The target is an endonuclease domain-containing protein from Micrococcales, or possibly one domain of it. The site consists of two helices, one near each end of the chain, and their adjoining loops.

Target sequence: MESRARLHFGRAGLPEPELNAEVFAEDGNFVARADFLWRDARVIVEYEGDHHRTDRRQWQSDIQRTRLLESLGWRVLRITAADLRGSALTRLLAELAALLG

Starting binder, a 93-residue minibinder: HDNKFFEKILKILDKELEKVLENKDEYDETTYKKVLKILAEILEEFKKKDEDAPEDIEILIQFLRRHADTGSIRDFLTVLTIVKYAIEEMMDQ

In silico complex, binder last:
């Protein structure tokens, strides 16, 4: 599914993201590994598998990680397989174009 | 389903994309915004004629109008490419 998301981003003409890129805080400490990262625009897209949503510890850790990334100036979008089809895909691509523009 | 309409709008998109890629377009923000407004109007007309128009059409109308109002000419290539891609995806369904 991550490969499918990359295909859609490329065919829509979005800039090529860094894949599985690491993000560090100003002190050099590791913060996160992002599925898709546009470093100049400070945009991250995370692909969420459905089974990740059933683990409360993982879900709470994801919220804290997102807050930390946002405090460092990143915009974080979380997508699922449903976002890669139909009008949800059109909406996602339009939002990314606005953020990356 | 309405592939003839989509083919017509794709011809407009392809023509404008060719101009941008060949650097034949003038630096004329007015022309850029006019093109986006015309595309939005064409999609609005399609939506009015087809009660079952995909939700994508409304999303694209709002996308085009936003960029026509506040967008930078530097985004023109990306905006047109996204509209083209979304139209092509609708035609494949």
């Amino acid at each position: 599914m991550e490969s499918r998301a990359r295909l859609h981003f490329g065919r829509a003409g979005l800039p090529e993201p860094e894949l599985n890129a690491e993000v560090f805080a100003e002190d050099g400490n590791f913060v996160a590994r992002a599925d898709f990262l546009w470093r100049d625009a400070r945009v991250i897209v995370e692909y969420e598998g459905d089974h990740h949503r059933t683990d409360r510890r993982q879900w709470q850790s994801d919220i804290q990680r997102t807050r930390l990334l946002e405090s460092l100036g990143w915009r974080v979008l979380r997508i699922t397989a449903a976002d890669l089809r139909g009008s949800a895909l059109t909406r996602l691509l339009a939002e990314l174009a606005a953020l990356l523009g | 389903h309405d592939n003839k309409f989509f083919e017509k709008i794709l011809k407009i998109l392809d023509k404008e994309l060719e101009k941008v890629l060949e650097n034949k377009d003038e630096y004329d923000e007015t022309t850029y915004k006019k093109v986006l407004k015309i595309l939005a109007e064409i999609l609005e007309e399609f939506k009015k004629k087809d009660e079952d128009a995909p939700e994508d059409i409304e999303i694209l109308i709002q996308f085009l109008r936003r960029h026509a109002d506040t967008g930078s000419i530097r985004d023109f290539l990306t905006v047109l490419t996204i509209v083209k891609y979304a139209i092509e995806e609708m035609m494949d369904q």

All structures and binding outcomes here come from computation, not measurement. At the outset, the binder's third helix lies along target residues Ser87 to Ala97, while its fourth meets target His8, Arg11, Ala12 and Leu93. Each round alters the running best, initially this design, and is compared with it.

Round 1 puts glutamine in place of Glu55, in the binder's third helix, and is predicted to be very harmful. The glutamate hydrogen-bonds to target Ser87 and forms a salt bridge with Arg91. Glutamine has a similar shape but no charge, and the variant finds no reliable binding position, which suggests that the charge pairing matters. Glu55 stays.

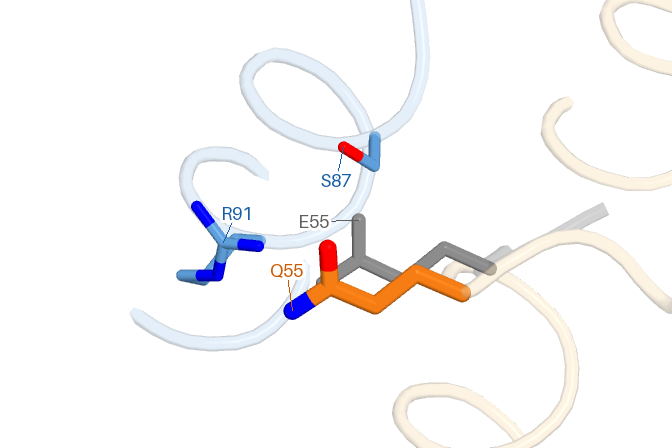
Glutamine in place of Glu55 near target Ser87 and Arg91, with the old side chain gray, the new one orange and target residues blue. The close-ups each come from a single predicted structure, whose polar contacts are dashed; a bond that most other predictions lack is treated as absent in the text.

Round 2 tries tyrosine in place of Arg66, in the third helix, and threonine in place of Gln93, in the binder's tail. The pair is expected to reduce affinity sharply. Arg66 only grazes target Ala94 and Ala98, and Gln93 grazes Gly86. Such faint contacts do not explain why the variant cannot be placed dependably. Both swaps are dropped.

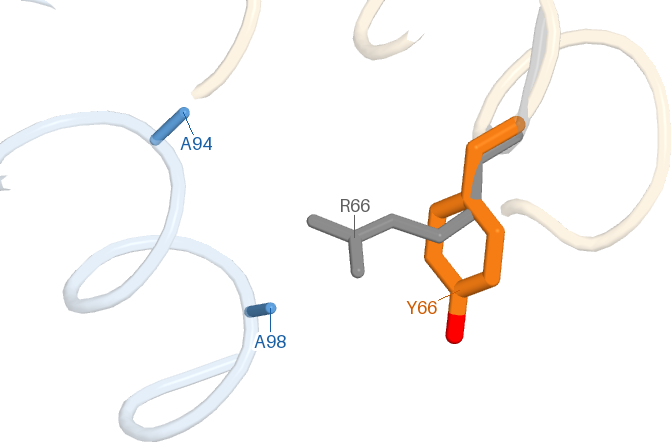
Tyrosine in place of Arg66, overlaid on the earlier pose, near target Ala94 and Ala98.

Glycine in place of Thr81, in the fourth helix, is predicted to be helpful in round 3. Threonine rests against target Ala12, whereas glycine hardly reaches it, and binder Arg66 now settles against Ala98. Removing the side chain may let the binder sit a little differently. This becomes the running best.

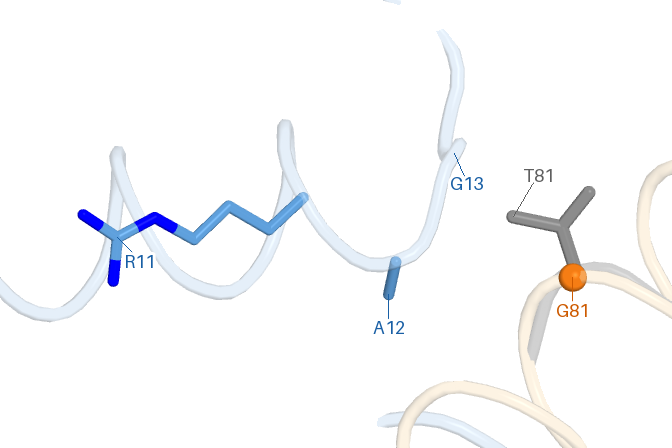
Glycine in place of Thr81 beside target Arg11, Ala12 and Gly13.

Round 4 brings serine in place of His1, isoleucine in place of Thr31, asparagine in place of Asp50 and threonine in place of Gly81. Together they are predicted to be harmless. The first three positions make no lasting target contact. Thr81 regains target Ala12, and binder Arg66 loses Ala98. Round 3 is thus reversed at no evident cost, so either the other swaps compensate or glycine's advantage is fragile. None is kept.

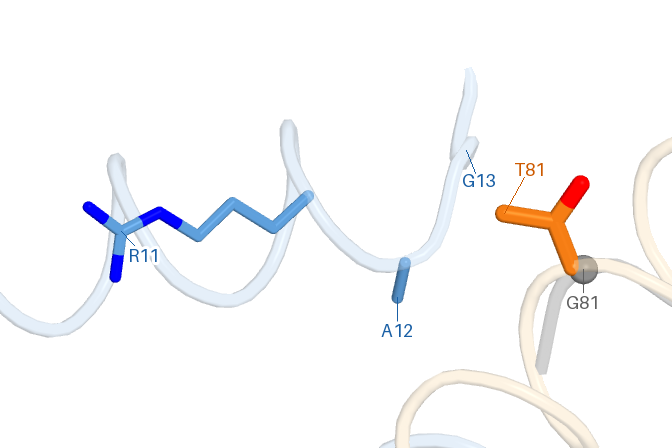
Threonine in place of Gly81 beside target Arg11, Ala12 and Gly13.

In round 5, asparagine in place of Thr78, in the fourth helix, is expected to reduce affinity. Threonine brushes target Ala12, Gly13 and Ala97, but asparagine brushes only Gly13. In this setting the amide apparently finds no partner to repay the cost of leaving water. Thr78 remains.

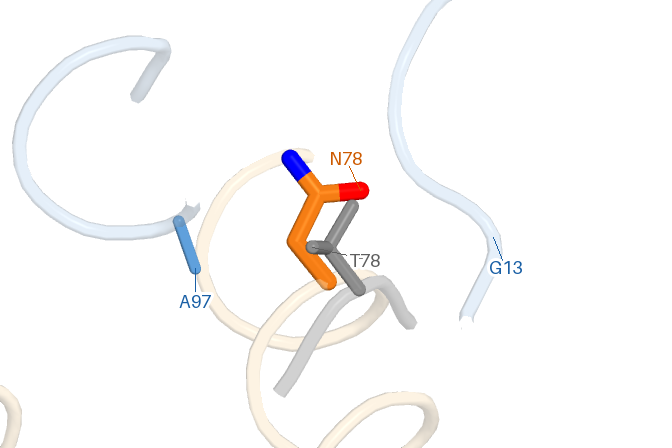
Asparagine in place of Thr78 near target Gly13 and Ala97.

Round 6 combines aspartate in place of Phe63, in the third helix, with lysine in place of Arg74, in the fourth, and is predicted to be severely harmful. Phe63 covers target Ala94 and Ala97, while Arg74 just reaches Pro15. The variant has no trustworthy pose. A charge against two alanines is the likelier culprit, though the swaps are not separated. Neither is kept.

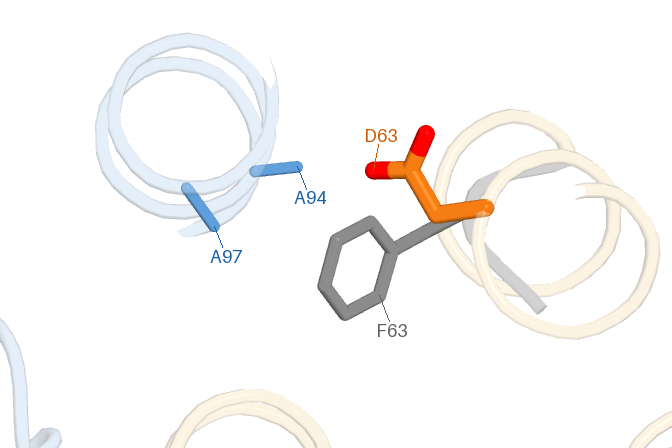
Aspartate in place of Phe63, overlaid on the earlier pose, near target Ala94 and Ala97.

A large drop in affinity is expected from round 7, with tyrosine in place of Asp56 and histidine in place of Arg66, both in the third helix. Asp56 fits against target Ser87 and hydrogen-bonds to Thr90, while Arg66 leans on Ala98. No convincing complex emerges. A bulky ring may not suit the small polar patch, but either swap could be responsible, and both are discarded.

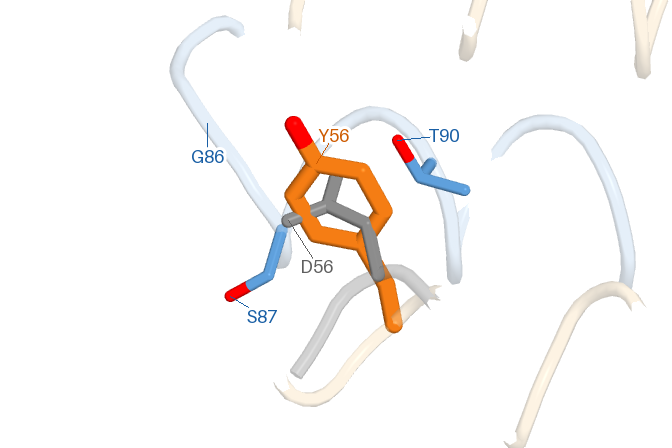
Tyrosine in place of Asp56 near target Gly86, Ser87 and Thr90.

Round 8, valine in place of Ile82 in the fourth helix, is expected to enhance affinity. Isoleucine touches target Ala12, Leu14, Leu93 and Ala97. Valine keeps Leu93, and its backbone hydrogen-bonds to that of Ala12, while binder Arg66 gains a salt bridge with Glu95. The smaller side chain may allow a closer approach. Val82 joins the running best.

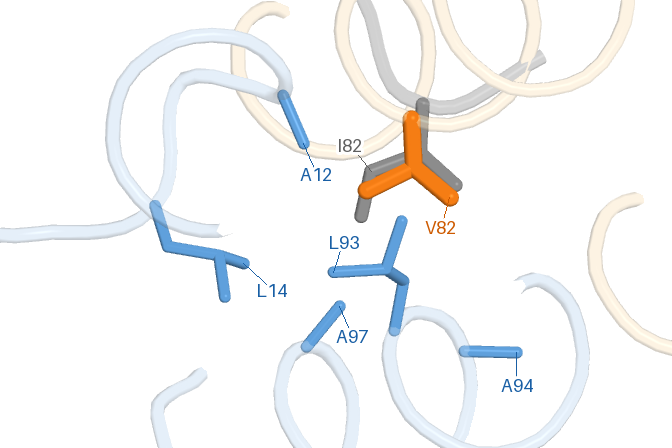
Valine in place of Ile82 among target Ala12, Leu14, Leu93, Ala94 and Ala97.

Round 9 pairs leucine in place of Asp75 with asparagine in place of Thr78, both in the fourth helix, and is predicted to be helpful. Leucine lies against target Gly101, as aspartate did. Asparagine keeps threonine's contact with Ala97, reaches Leu14 and hydrogen-bonds to the Ala97 backbone, although the two bonds gained in round 8 disappear. Unlike in round 5, the amide has a partner, perhaps because binder Leu75 or Val82 changes its surroundings. Both swaps carry forward.

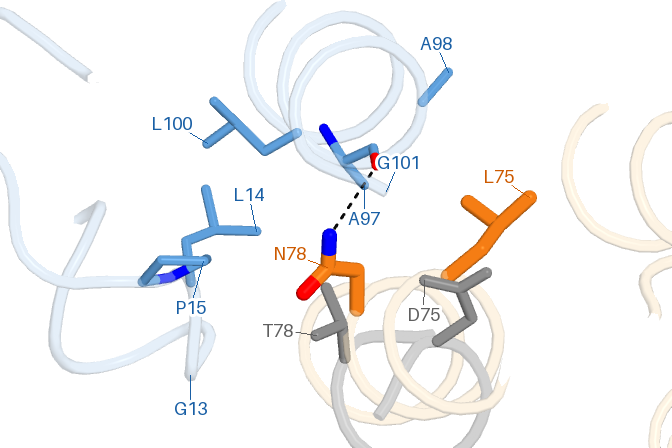
Leucine in place of Asp75 and asparagine in place of Thr78 near target Leu14, Ala97 and Gly101.

Round 10 introduces serine in place of His1, glutamate in place of Asp56, methionine in place of Phe63 and threonine in place of Ala86. The set is expected to enhance affinity. In the third helix, the longer Glu56 spans target Gly86, Ser87 and Thr90, trading a hydrogen bond with Thr90 for one with the Ser87 backbone. Met63 keeps target Ala94 but gives up Ala97. Binder position 86 still only skims Thr90, and position 1 stays clear of the target. No swap can be credited alone, and all enter the running best.

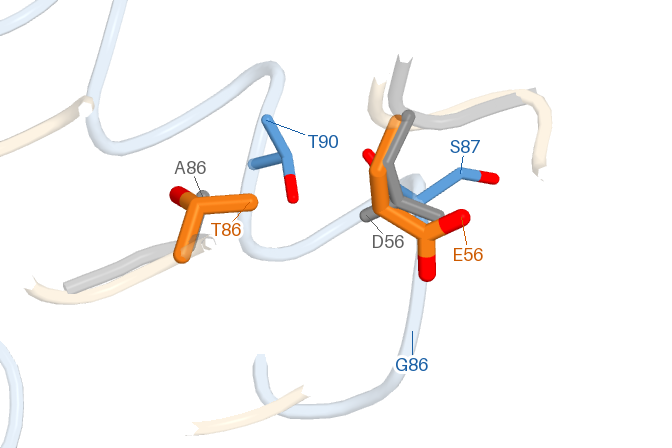
Glutamate in place of Asp56 and threonine in place of Ala86 near target Gly86, Ser87 and Thr90.

Lysine in place of Asn3, in the first helix, is predicted to be harmless in round 11. Neither residue engages the target, so the added charge presumably just faces water. The swap is not kept.

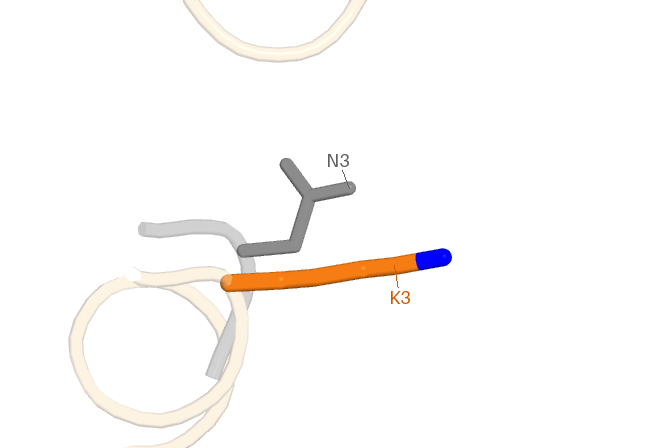
Lysine in place of Asn3, with no target residue close enough to draw.

Round 12 puts glutamate in place of Ile59, in the third helix, and alanine in place of Asn78, and is predicted to be harmful. Glu59 forms a salt bridge with target Arg91 but loses isoleucine's contact with Ser87. Binder Glu55 loses its own bridge to Arg91, as though the two acids compete, and Glu56 loses its backbone hydrogen bond. Ala78 still touches target Ala97, but neither bonds to it nor reaches Leu14. Both swaps are dropped.

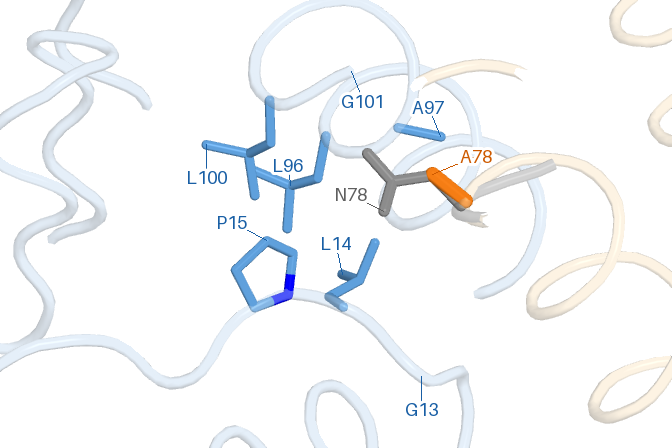
Alanine in place of Asn78 near target Leu14 and Ala97.

In round 13, leucine in place of Glu89, in the fourth helix, is expected to leave affinity about the same. Glutamate makes no lasting contact, and leucine only grazes the target's own Leu89, probably burying too little surface to matter. Binder Glu89 stays.

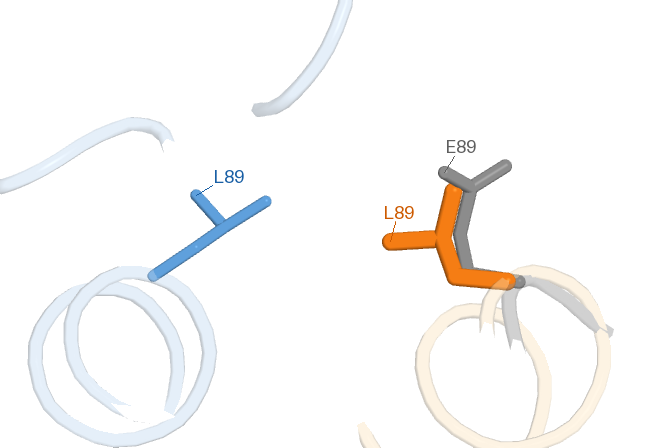
Leucine in place of binder Glu89 near target Leu89.

Round 14, threonine in place of Asn78, is expected to reduce affinity. Threonine touches target Ala97 but loses Leu14 and the backbone hydrogen bond, and binder Arg74 slips off Gly101. This lone swap shows that asparagine is preferred in the present setting, probably for its longer reach. Asn78 stays.

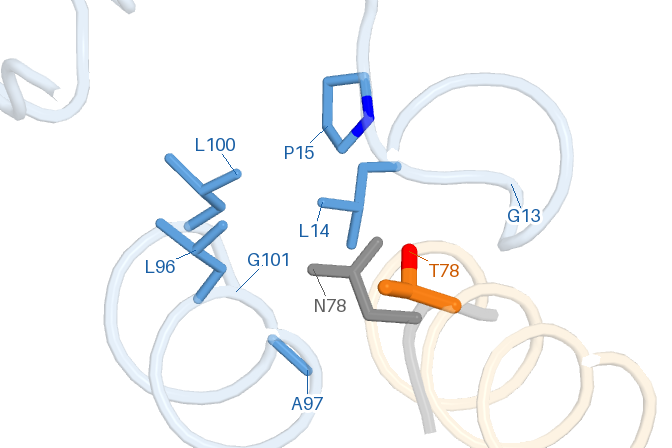
Threonine in place of Asn78 near target Leu14, Ala97 and Gly101.

Round 15 tries aspartate in place of Glu56, tyrosine in place of Ile59, serine in place of Arg74 and aspartate in place of Asn78. The combination is predicted to be very harmful. It disturbs both contacting helices, and no credible pose remains. Serine is probably too short to copy Arg74, which hydrogen-bonds to the target's Gly13 backbone and touches Pro15 and Gly101. Aspartate lacks the hydrogen-bond donor that Asn78 offers Ala97, and tyrosine may crowd Ser87, Thr90 and Arg91. The blame cannot be divided, and none is kept.

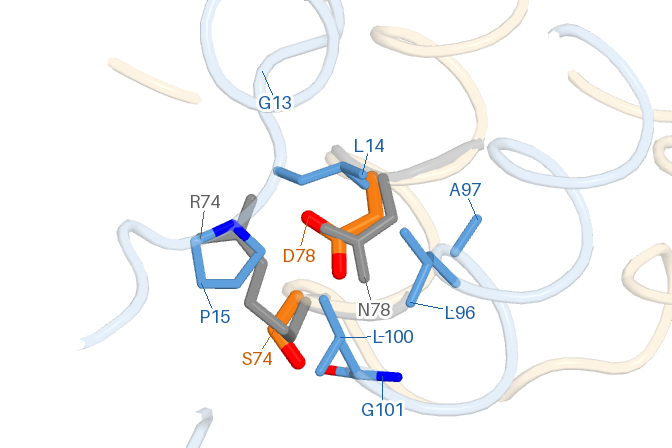
Aspartate in place of Asn78 and serine in place of Arg74, overlaid on the earlier pose, near target Gly13, Pro15, Ala97 and Gly101.

Round 16 puts glycine in place of Asp69, in the loop between the contacting helices, and is predicted to be harmless. Neither residue holds on to the target, and the running best is unchanged.

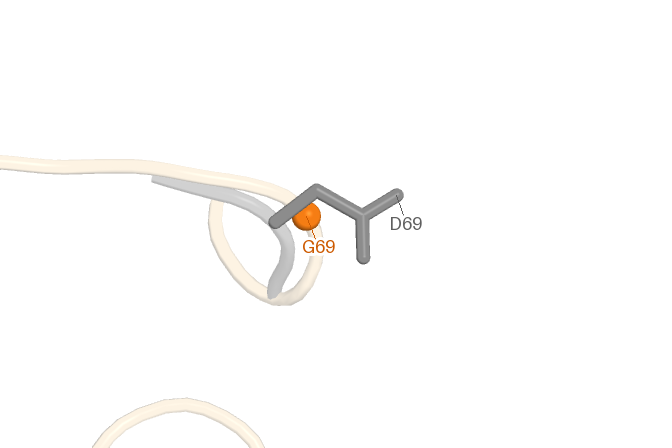
Glycine in place of Asp69, with no target residue close enough to draw.

The best design overall comes from round 10 and is predicted to bind far better than the start, with a confidently modelled interface. It carries Ser1, Glu56, Met63, Leu75, Asn78, Gly81, Val82 and Thr86.

Final sequence: SDNKFFEKILKILDKELEKVLENKDEYDETTYKKVLKILAEILEEFKKKDEDAPEEIEILIQMLRRHADTGSIRLFLNVLGVVKYTIEEMMDQ

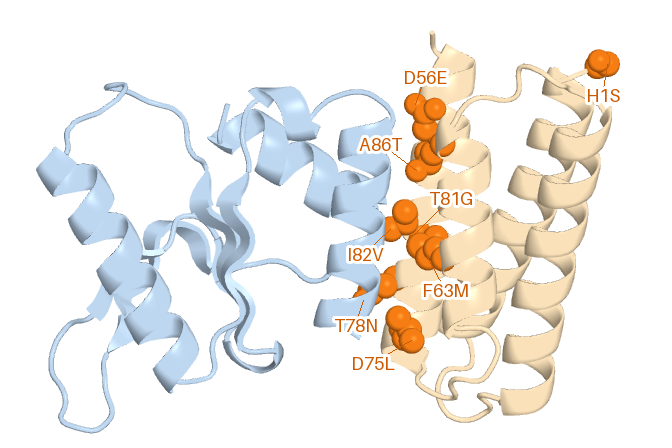
The final complex, with the target pale blue, the binder pale orange and side chains that differ from the start as orange spheres.

On the binder's third helix, the predictions favor an acid at position 55 for target Arg91, and another at 56 beside Ser87 and Thr90. They favor nonpolar side chains at 59, 60 and 63, covering target Thr90 to Ala94, with binder His67 resting on Ala98.

On the fourth helix, they favor side chains that bond to the target's backbone: Arg74 to Gly13 and, with binder Leu75 and Val82 present, Asn78 to Ala97. Valine is preferred to isoleucine at 82, against target Leu93, and glycine tentatively at 81. Binder Tyr85, never varied, hydrogen-bonds to target His8 and lies against Arg11, Ala12 and Leu93.

The clearest things to avoid are neutralizing binder Glu55 and shortening Asn78 once it has its partner. Acids at 59 or 63, tyrosine at 56 or 59, and replacements for Arg66 or Arg74 are also suspect, though tried only alongside other swaps. Lone swaps at binder positions 3, 69 and 89, outside the main interface, make little predicted difference.